The target is a CYTH domain-containing protein.

Target sequence: MIRIRKTYTGVNPELLYAEIRDFTLKQGAVRGEDKLETYTLPDQSADFITRGTLTFNVKGEPGKESLRVHIVGSARGETKLMLDADEAHFPQEKLNAIQEDLDFIFGSYEAEG

Starting nanobody binder, numbered sequentially along the chain: QVQLQESGGGLVQPGGSLRLSCAASGGTSSNSLESWVRQAPGEGREWVSSIDVELGFIFYADSVKGRFTIARDNVKNTLYLLMDSLKSDDTAVYYCAKTDYGEGEREFTHWGQGTQVTVSS

This is the structural model for those sequences.
């Protein structure tokens, strides 16, 4: 299991969610589950948080995940990304291509953690 | 029926440190956001920090970033706020809050009763 973590500042989590889905589908990944939700922070004067989950399955094996994506954050603050890849079923070159696409679009917004 | 109980507040000098705790009971969910929120005298509530319990993602308000650390003991279901380099404007009642990510229902937030932190020379 390979895990990639990135933190962005000033990136809309809904946009990141849509773009990483597109980047991953471009690599031929098989769509699993999509879930995107928005919650208020527990102070009504505070901002909101968006939580997204994307999964992708092993080809021909519904319910067997090869890649899982989690996104949590807000456009006015930080947005955090986690990619969990099963290296036995998700090739490293595809994972690298997704990361190159992320860096091209969002690299200037990346924070050091 | 989640119940939250804060402890660890007190009187401390500027530059000092405190550790707040929030014990959760009543069958809490890991599909939740746990937060610290503070309220100074005569002010509205101010969000301080949050942790996504399942994923471990941590967020801080700019006013506390670099000085406060949120942490969680998943075995004890206890949320912590480690406060360093305290300033007088950190004086407030500190509340813990747990927002359950609902399934087909609106989000719901459970609140503790609060613990007083006073930073005074």
């Amino acid at each position: 299991m390979i895990r990639i973590r990135k933190t962005y500042t000033g990136v809309n989590p809904e946009l990141l969610y849509a773009e990483i889905r597109d980047f991953t589908l471009k690599q031929g990944a098989v769509r699993g589950e999509d879930k995107l939700e928005t919650y208020t922070l527990p102070d009504q004067s505070a901002d909101f948080i968006t939580r997204g989950t994307l999964t992708f399955n092993v080809k021909g094996e519904p319910g067997k995940e090869s890649l899982r994506v989690h996104i949590v954050g807000s456009a006015r603050g930080e947005t955090k990304l986690m990619l969990d890849a099963d290296e036995a079923h998700f090739p490293q070159e595809k994972l690298n291509a997704i990361q190159e696409d992320l860096d091209f679009i969002f690299g200037s917004y990346e924070a050091e953690g | 029926q989640v119940q939250l109980q804060e402890s660890g507040g007190g009187l401390v000098q500027p530059g000092g440190s405190l550790r707040l705790s929030c014990a959760a009971s009543g069958g809490t969910s890991s599909n939740s956001l746990e937060s610290w929120v503070r309220q100074a005298p005569g002010e509205g509530r101010e969000w301080v920090s949050s942790i996504d319990v399942e994923l471990g993602f941590i967020f801080y308000a700019d006013s506390v970033k670099g000085r406060f650390t949120i942490a969680r003991d998943n075995v004890k279901n206890t949320l912590y706020l480690l406060m360093d380099s305290l300033k007088s404007d950190d004086t407030a009642v500190y509340y813990c809050a747990k927002t359950d990510y609902g399934e087909g229902e609106r989000e719901f937030t459970h609140w503790g009763q609060g613990t007083q932190v006073t930073v005074s020379s």

All structures here are computer models, and the effects on binding are predicted from them rather than measured.

Trial 1 makes the substitution E107G in the binder's CDR3. Should it be adopted, the target is predicted to be held more tightly. Glutamate lies against target Y39 and hydrogen-bonds to target T40, whereas glycine only grazes Y39. The backbone of binder G102 gains a hydrogen bond to target Y39, so the loop may settle better without the side chain. This variant becomes the current lead.

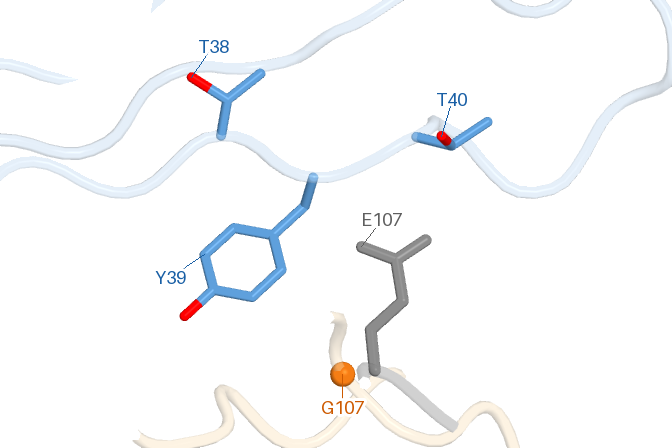
E107G beside target T38, Y39 and T40, with the old side chain gray, the new one orange and target residues blue. Each close-up shows one of several predicted models, with close polar atoms joined by dashes; only those that persist from model to model count as bonds in the text.

Trial 2 sets Y101T, in CDR3, against the current lead: the two are predicted to bind about equally. Threonine gives up the ring's packing with target Y39 and R51, but binder L33 and T99 move against Y39, which may compensate. The substitution is not kept.

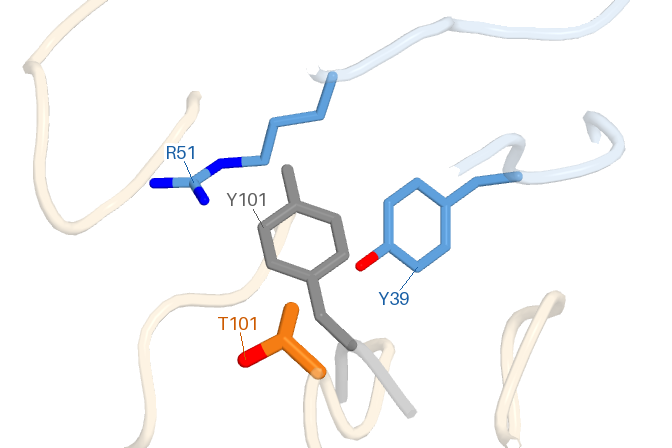
Y101T with target Y39 and R51.

Trial 3 combines N31Q in CDR1 with L55R in CDR2. The variant is expected to bind far less tightly than the current lead. Beforehand, binder N31 hydrogen-bonds to target R51 and binder L55 rests on target H70. The variant cannot be placed reliably on the target, so no new contacts are available to explain the loss.

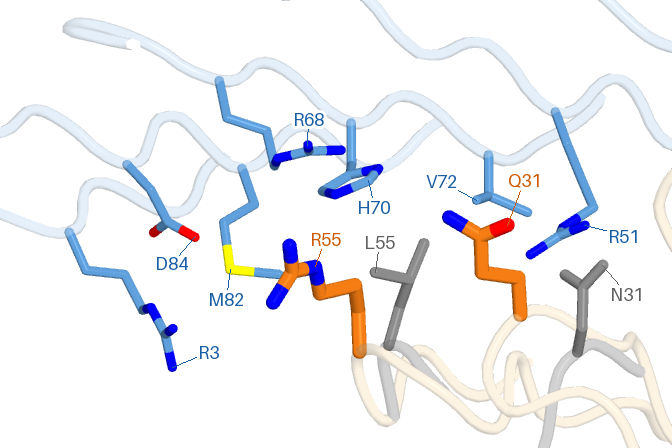
L55R and N31Q among target residues including R51, R68 and H70.

Trial 4 introduces E54L and F59T in CDR2. What the pair does to predicted binding is weaken it. Leucine reaches target R5, H70 and M82 but cannot keep glutamate's salt bridge to target R51. Threonine loses the phenyl ring's contacts with target I49, V72, G73 and K80. Either loss could be responsible.

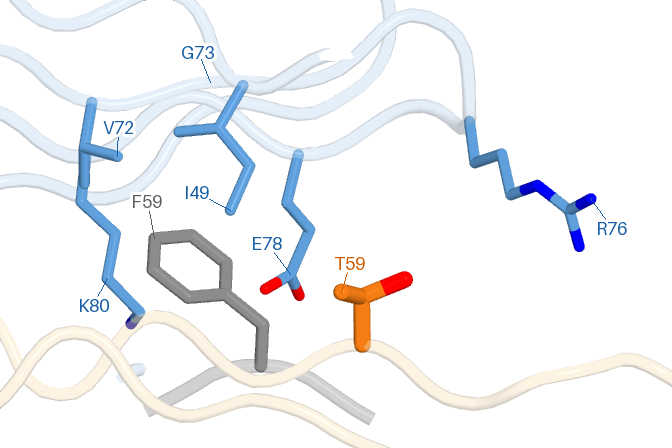
F59T near target I49, V72, G73, R76 and K80.

Trial 5 pairs F57W in CDR2 with G107Y in CDR3, and together they appear detrimental to modelled binding. Tryptophan keeps phenylalanine's contacts with target V72, K80, L81 and M82 and adds H70 and I71. Tyrosine settles on target Y39, while binder G102 loses its hydrogen bond there. The added bulk may fit poorly despite touching more of the target.

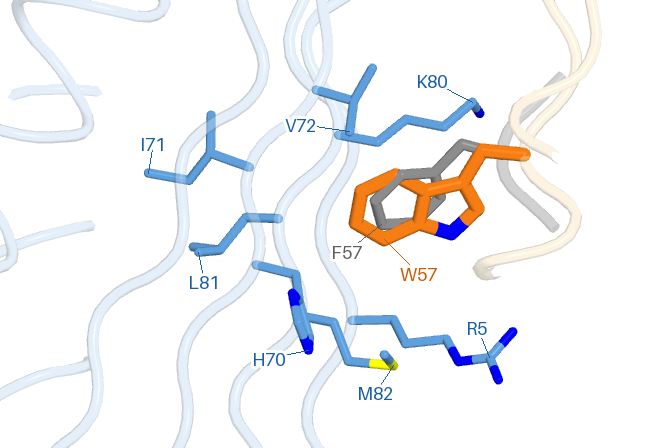
F57W with target H70, I71, V72, K80, L81 and M82.

Trial 6 tests G102M in CDR3. With this substitution, the target is expected to be held much more weakly. The backbone hydrogen bond to target Y39 disappears, and methionine merely brushes target E37. Glycine permits backbone shapes that other residues disfavor, and this loop may need one.

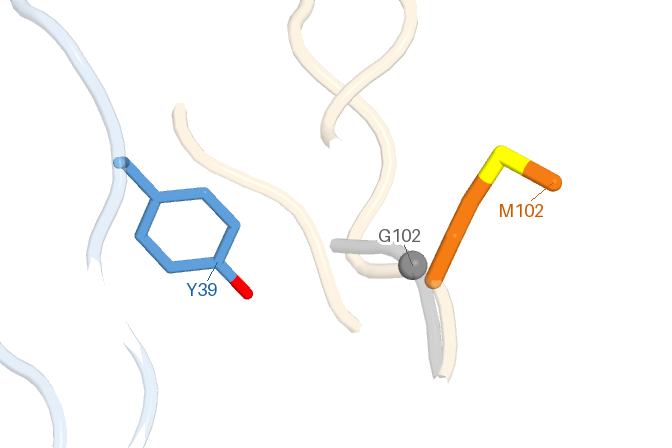
G102M beside target Y39.

Trial 7 compares a variant carrying L55T and Y101A with the current lead: the variant is predicted to bind tighter. Threonine retains leucine's contact with target H70 and adds M82. Alanine largely vacates target Y39 and R51, and binder L33 now meets both, while the backbone of framework W47 bonds to target D43. Since removing the ring is neutral in trial 2, L55T may contribute, but neither substitution is tested alone. Both are carried forward.

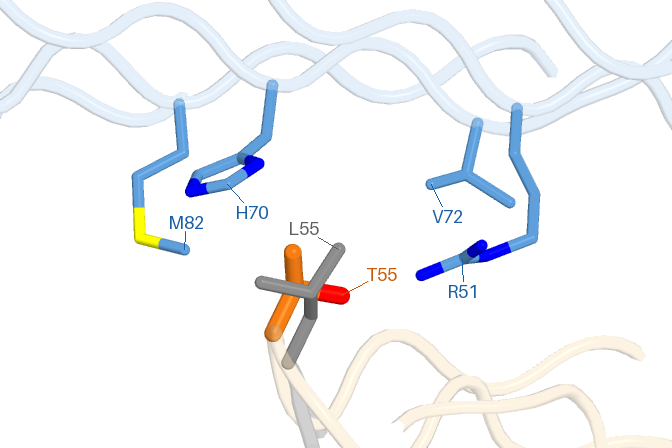
L55T with target R51, H70, V72 and M82.

Trial 8 makes I58P in CDR2 and F108E in CDR3. By prediction, this variant should bind less tightly than the current lead. Proline still touches target K80 but loses the backbone hydrogen bond to it. Glutamate makes no stable contact where phenylalanine covers target L41 and P42, a nonpolar stretch of loop that probably suits a charge poorly.

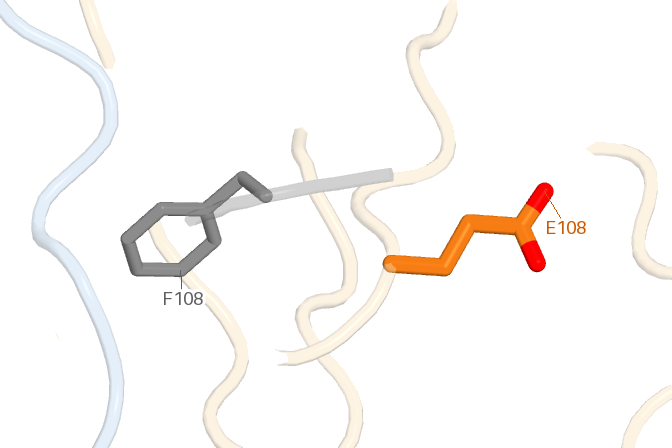
F108E, with the old binder laid onto the new pose and no target residue close enough to draw.

Trial 9 brings together D52F, T55Y, E105G and G107V. Their computed effect is to weaken binding greatly. Binder F52 finds target Y39 and I49 but forfeits aspartate's salt bridge to target R51. Binder Y55 keeps threonine's packing and adds a backbone bond to target R5, V107 leans on target Y39, and position 105 loses only a faint contact. The missing salt bridge is a plausible cause, though it is not isolated.

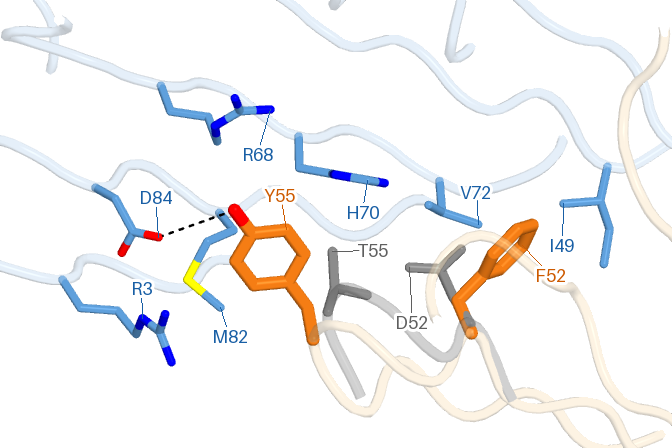
T55Y and D52F among target residues including I49, H70, V72 and M82.

Trial 10 changes CDR3 with T99L, A101Y, R106L and G107E, a set that appears beneficial to predicted binding. Where arginine hardly reaches the target, L106 lies against target Y39 and forms a backbone-to-backbone hydrogen bond with target T40. The restored Y101 contacts target Y39 and hydrogen-bonds to target R51. Binder L99 keeps threonine's contact with Y39, and E107 only skims T40. Elsewhere, binder R45 and T55 gain backbone bonds to target Q44 and R5, respectively. Nonpolar enclosure of the Y39 ring may explain the gain, and all four substitutions enter the current lead.

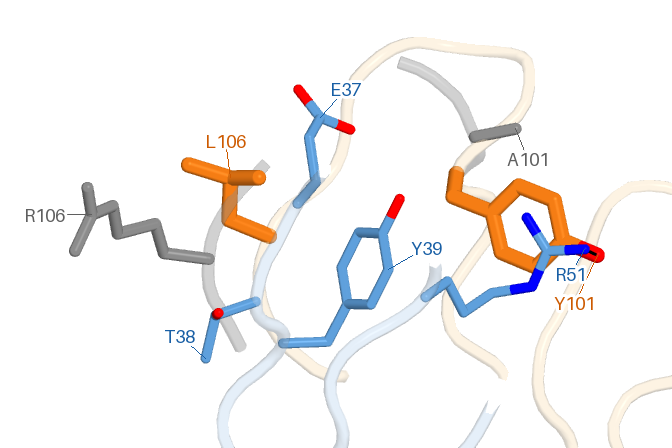
R106L and A101Y with target E37, T38, Y39 and R51.

Trial 11 applies S50M, E54N, T55Q and Y101E. Should these be adopted, the predicted hold on the target will be far weaker. Binder M50 gains packing with target I49, and Q55 hydrogen-bonds to target H70. However, N54 loses the salt bridge to target R51, and E101 leaves target Y39 and R51 to pair with K35. Stripping two partners from R51 may outweigh the new contacts.

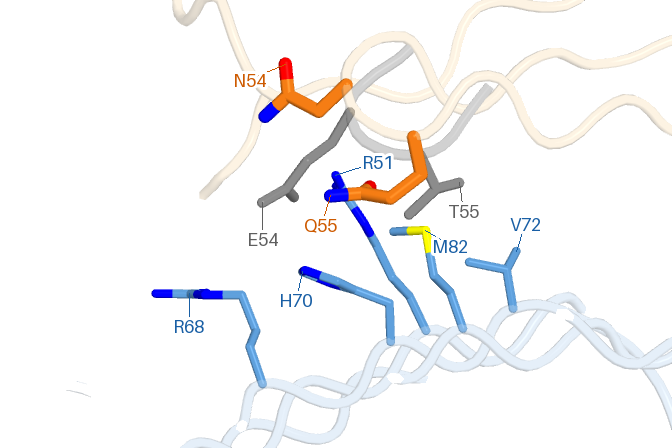
T55Q and E54N near target R51, R68, H70 and M82.

Trial 12 weighs L33I, in CDR1, against the current lead: their computed binding is about the same. Both isomers rest on target Y39, consistent with a conservative exchange. Added contacts from binder D52 and F59 to target V72 and I49 bring no clear benefit, and L33 stays.

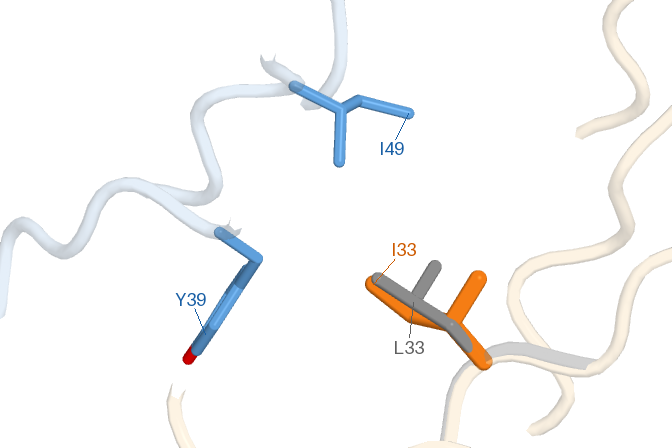
L33I with target Y39 and I49.

Trial 13 tests F57W alone. This variant should, by prediction, bind much less tightly than the current lead. Tryptophan again adds target H70 and I71 to phenylalanine's contacts, while binder T55 loses its backbone bond to target R5. The larger ring may displace CDR2, although the contacts do not fully explain so large a drop.

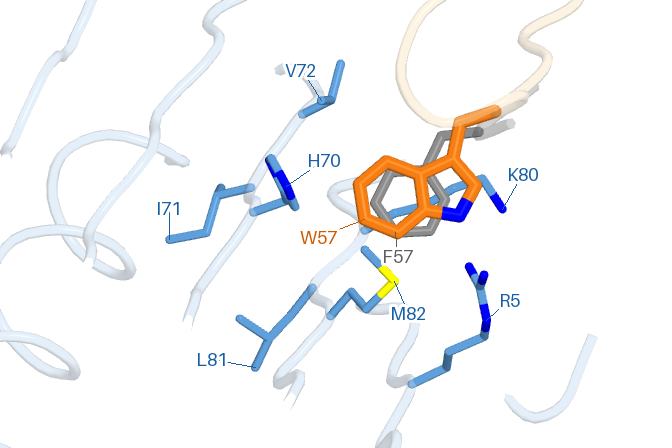
F57W among target residues including R5, H70, I71, V72 and M82.

Trial 14 makes E105R and F108Y in CDR3. What they do to modelled binding is weaken it sharply. Position 105 remains marginal, while tyrosine keeps target P42 but loses L41. The binder shifts, separating framework V37 and R45 from target P42 and Q44. The added hydroxyl may be unwelcome in this nonpolar contact, though the charge reversal could also matter.

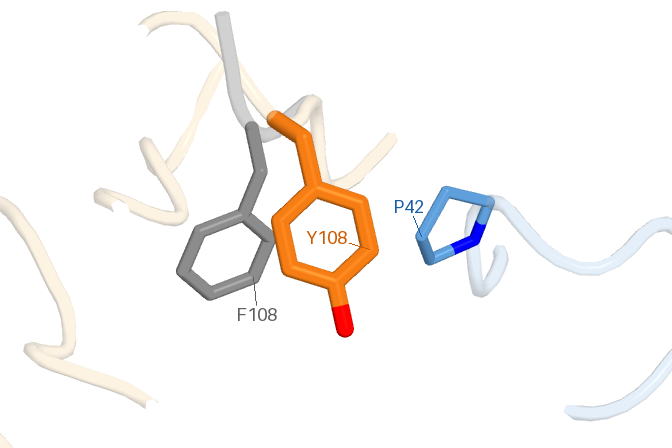
F108Y beside target P42, with the old binder laid onto the new pose.

Trial 15 combines L33F, I58K, E105R and F108L, which appear strongly detrimental to predicted binding. Binder F33 contacts target L41 and I49 instead of Y39, while K58 and R105 offer little or no contact. Binder L108 lets go of target L41 and P42, and framework V37, R45 and W47 each lose a contact with that loop. A loosened grip on the loop is a likely contributor.

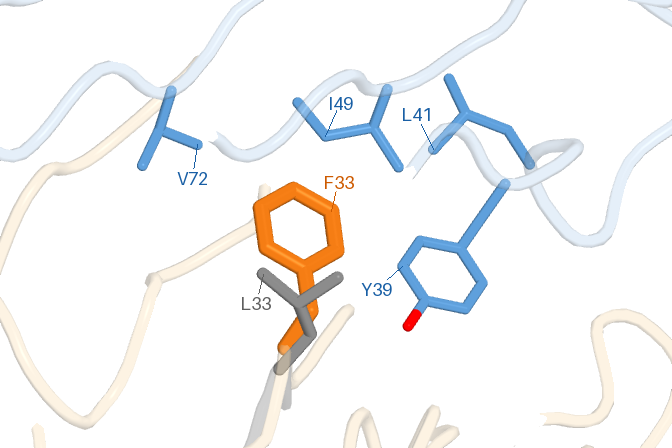
L33F with target Y39, L41, I49 and V72.

Trial 16 introduces F57G and E105W. With both in place, the target is expected to be held far more weakly. Glycine removes the ring that spans target V72, K80, L81 and M82, and tryptophan finds no lasting partner at an already peripheral position. The uncovered patch is the likelier cause.

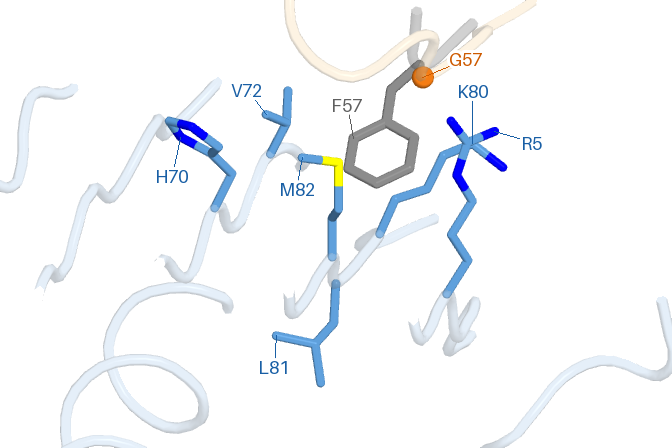
F57G near target V72, K80, L81 and M82.

Trial 17 sets S32A, Y101F, L106R and F108E against the current lead: the variant is predicted to bind far more weakly. Position 32 has no stable contact either way, and F101 keeps its packing but lacks the hydrogen bond to target R51. Binder R106 and E108 both disengage, releasing their contacts along target Y39 to P42, which probably accounts for much of the loss.

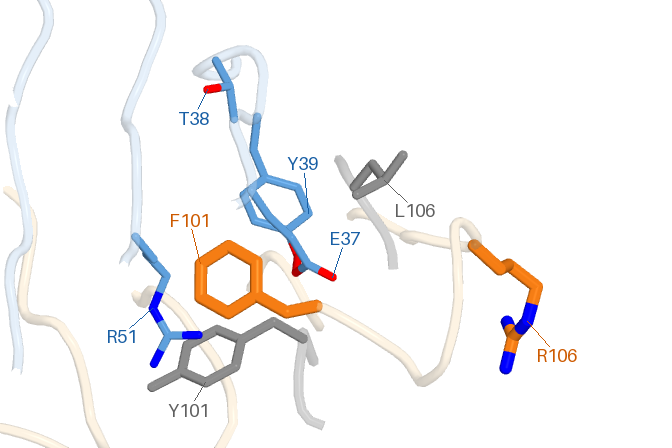
Y101F and L106R with target E37, T38, Y39 and R51.

Trial 18 pairs D52E with Y101V. The variant is expected to bind less tightly than the current lead. Glutamate preserves the salt bridge to target R51. Valine still touches target Y39 and R51 but loses the hydrogen bond, and binder L33 leaves Y39. Tyrosine may matter more in this CDR3 than in that of trial 2, or the longer acid may fit less well.

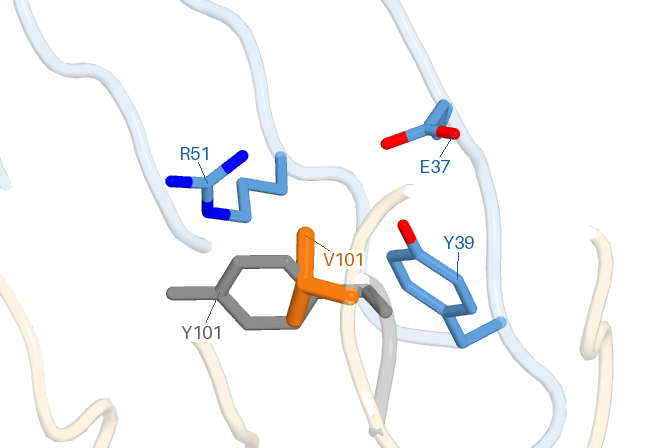
Y101V beside target E37, Y39 and R51.

Trial 19 tests F59D in CDR2, which appears highly detrimental to computed binding. Aspartate trades packing with target V72, G73 and K80 for a hydrogen bond to target S74 and a salt bridge to R76. Binder R45 and T55 also lose their backbone bonds. The new polar contacts seem unable to replace a ring covering nonpolar surface.

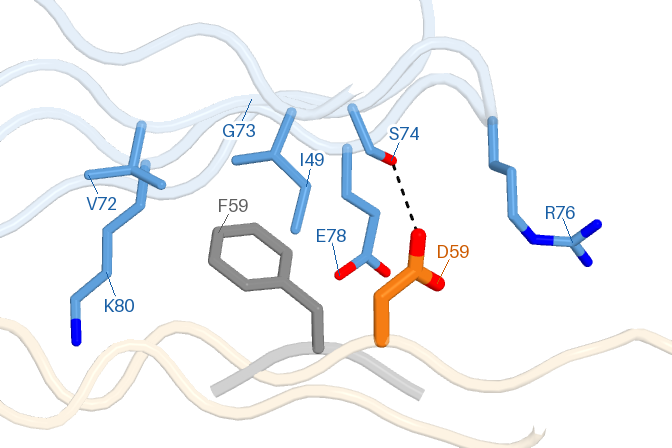
F59D among target residues including V72, G73, S74, R76 and K80.

The best design overall is the trial 10 variant, which has a confidently modelled interface and is predicted to bind far better than the start. Its net substitutions are L55T, T99L and R106L, since positions 101 and 107 return to their starting residues.

Final sequence: QVQLQESGGGLVQPGGSLRLSCAASGGTSSNSLESWVRQAPGEGREWVSSIDVETGFIFYADSVKGRFTIARDNVKNTLYLLMDSLKSDDTAVYYCAKLDYGEGELEFTHWGQGTQVTVSS

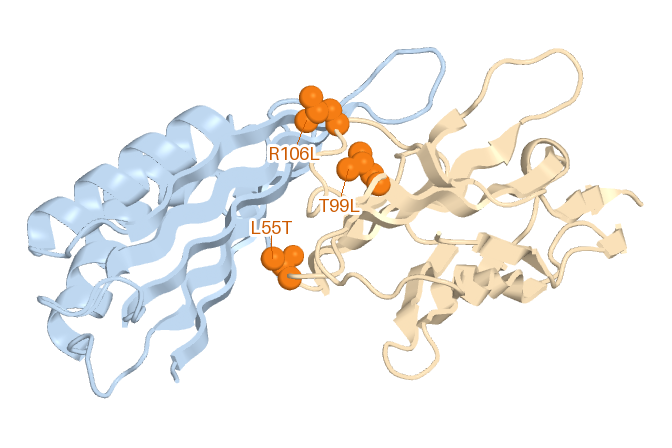
The whole final complex, with the target pale blue, the binder pale orange and side chains that differ from the start as orange spheres.

The predictions favor a binder that covers the target's strands around V72, K80 and M82 with phenylalanines at 57 and 59, beside a compact threonine at 55 on target H70 and M82. They favor acidic D52 and E54 as partners for target R51. Around target Y39 they favor leucine or isoleucine at 33, leucines at 99 and 106, and a backbone bond from 106 to target T40. Binder Y101 links target Y39 and R51 in the best design, although it is dispensable in an earlier CDR3. The target loop from L41 to Q44 is best held by F108 together with framework V37, R45, W47 and W111.

Single substitutions argue against tryptophan at 57, aspartate at 59 and methionine in place of G102. Combined substitutions argue, less directly, against removing either acid that pairs with target R51 or replacing F108. Overall, the predictions favor well-fitted nonpolar packing and the existing charge pairs over extra bulk or new salt bridges gained at their expense.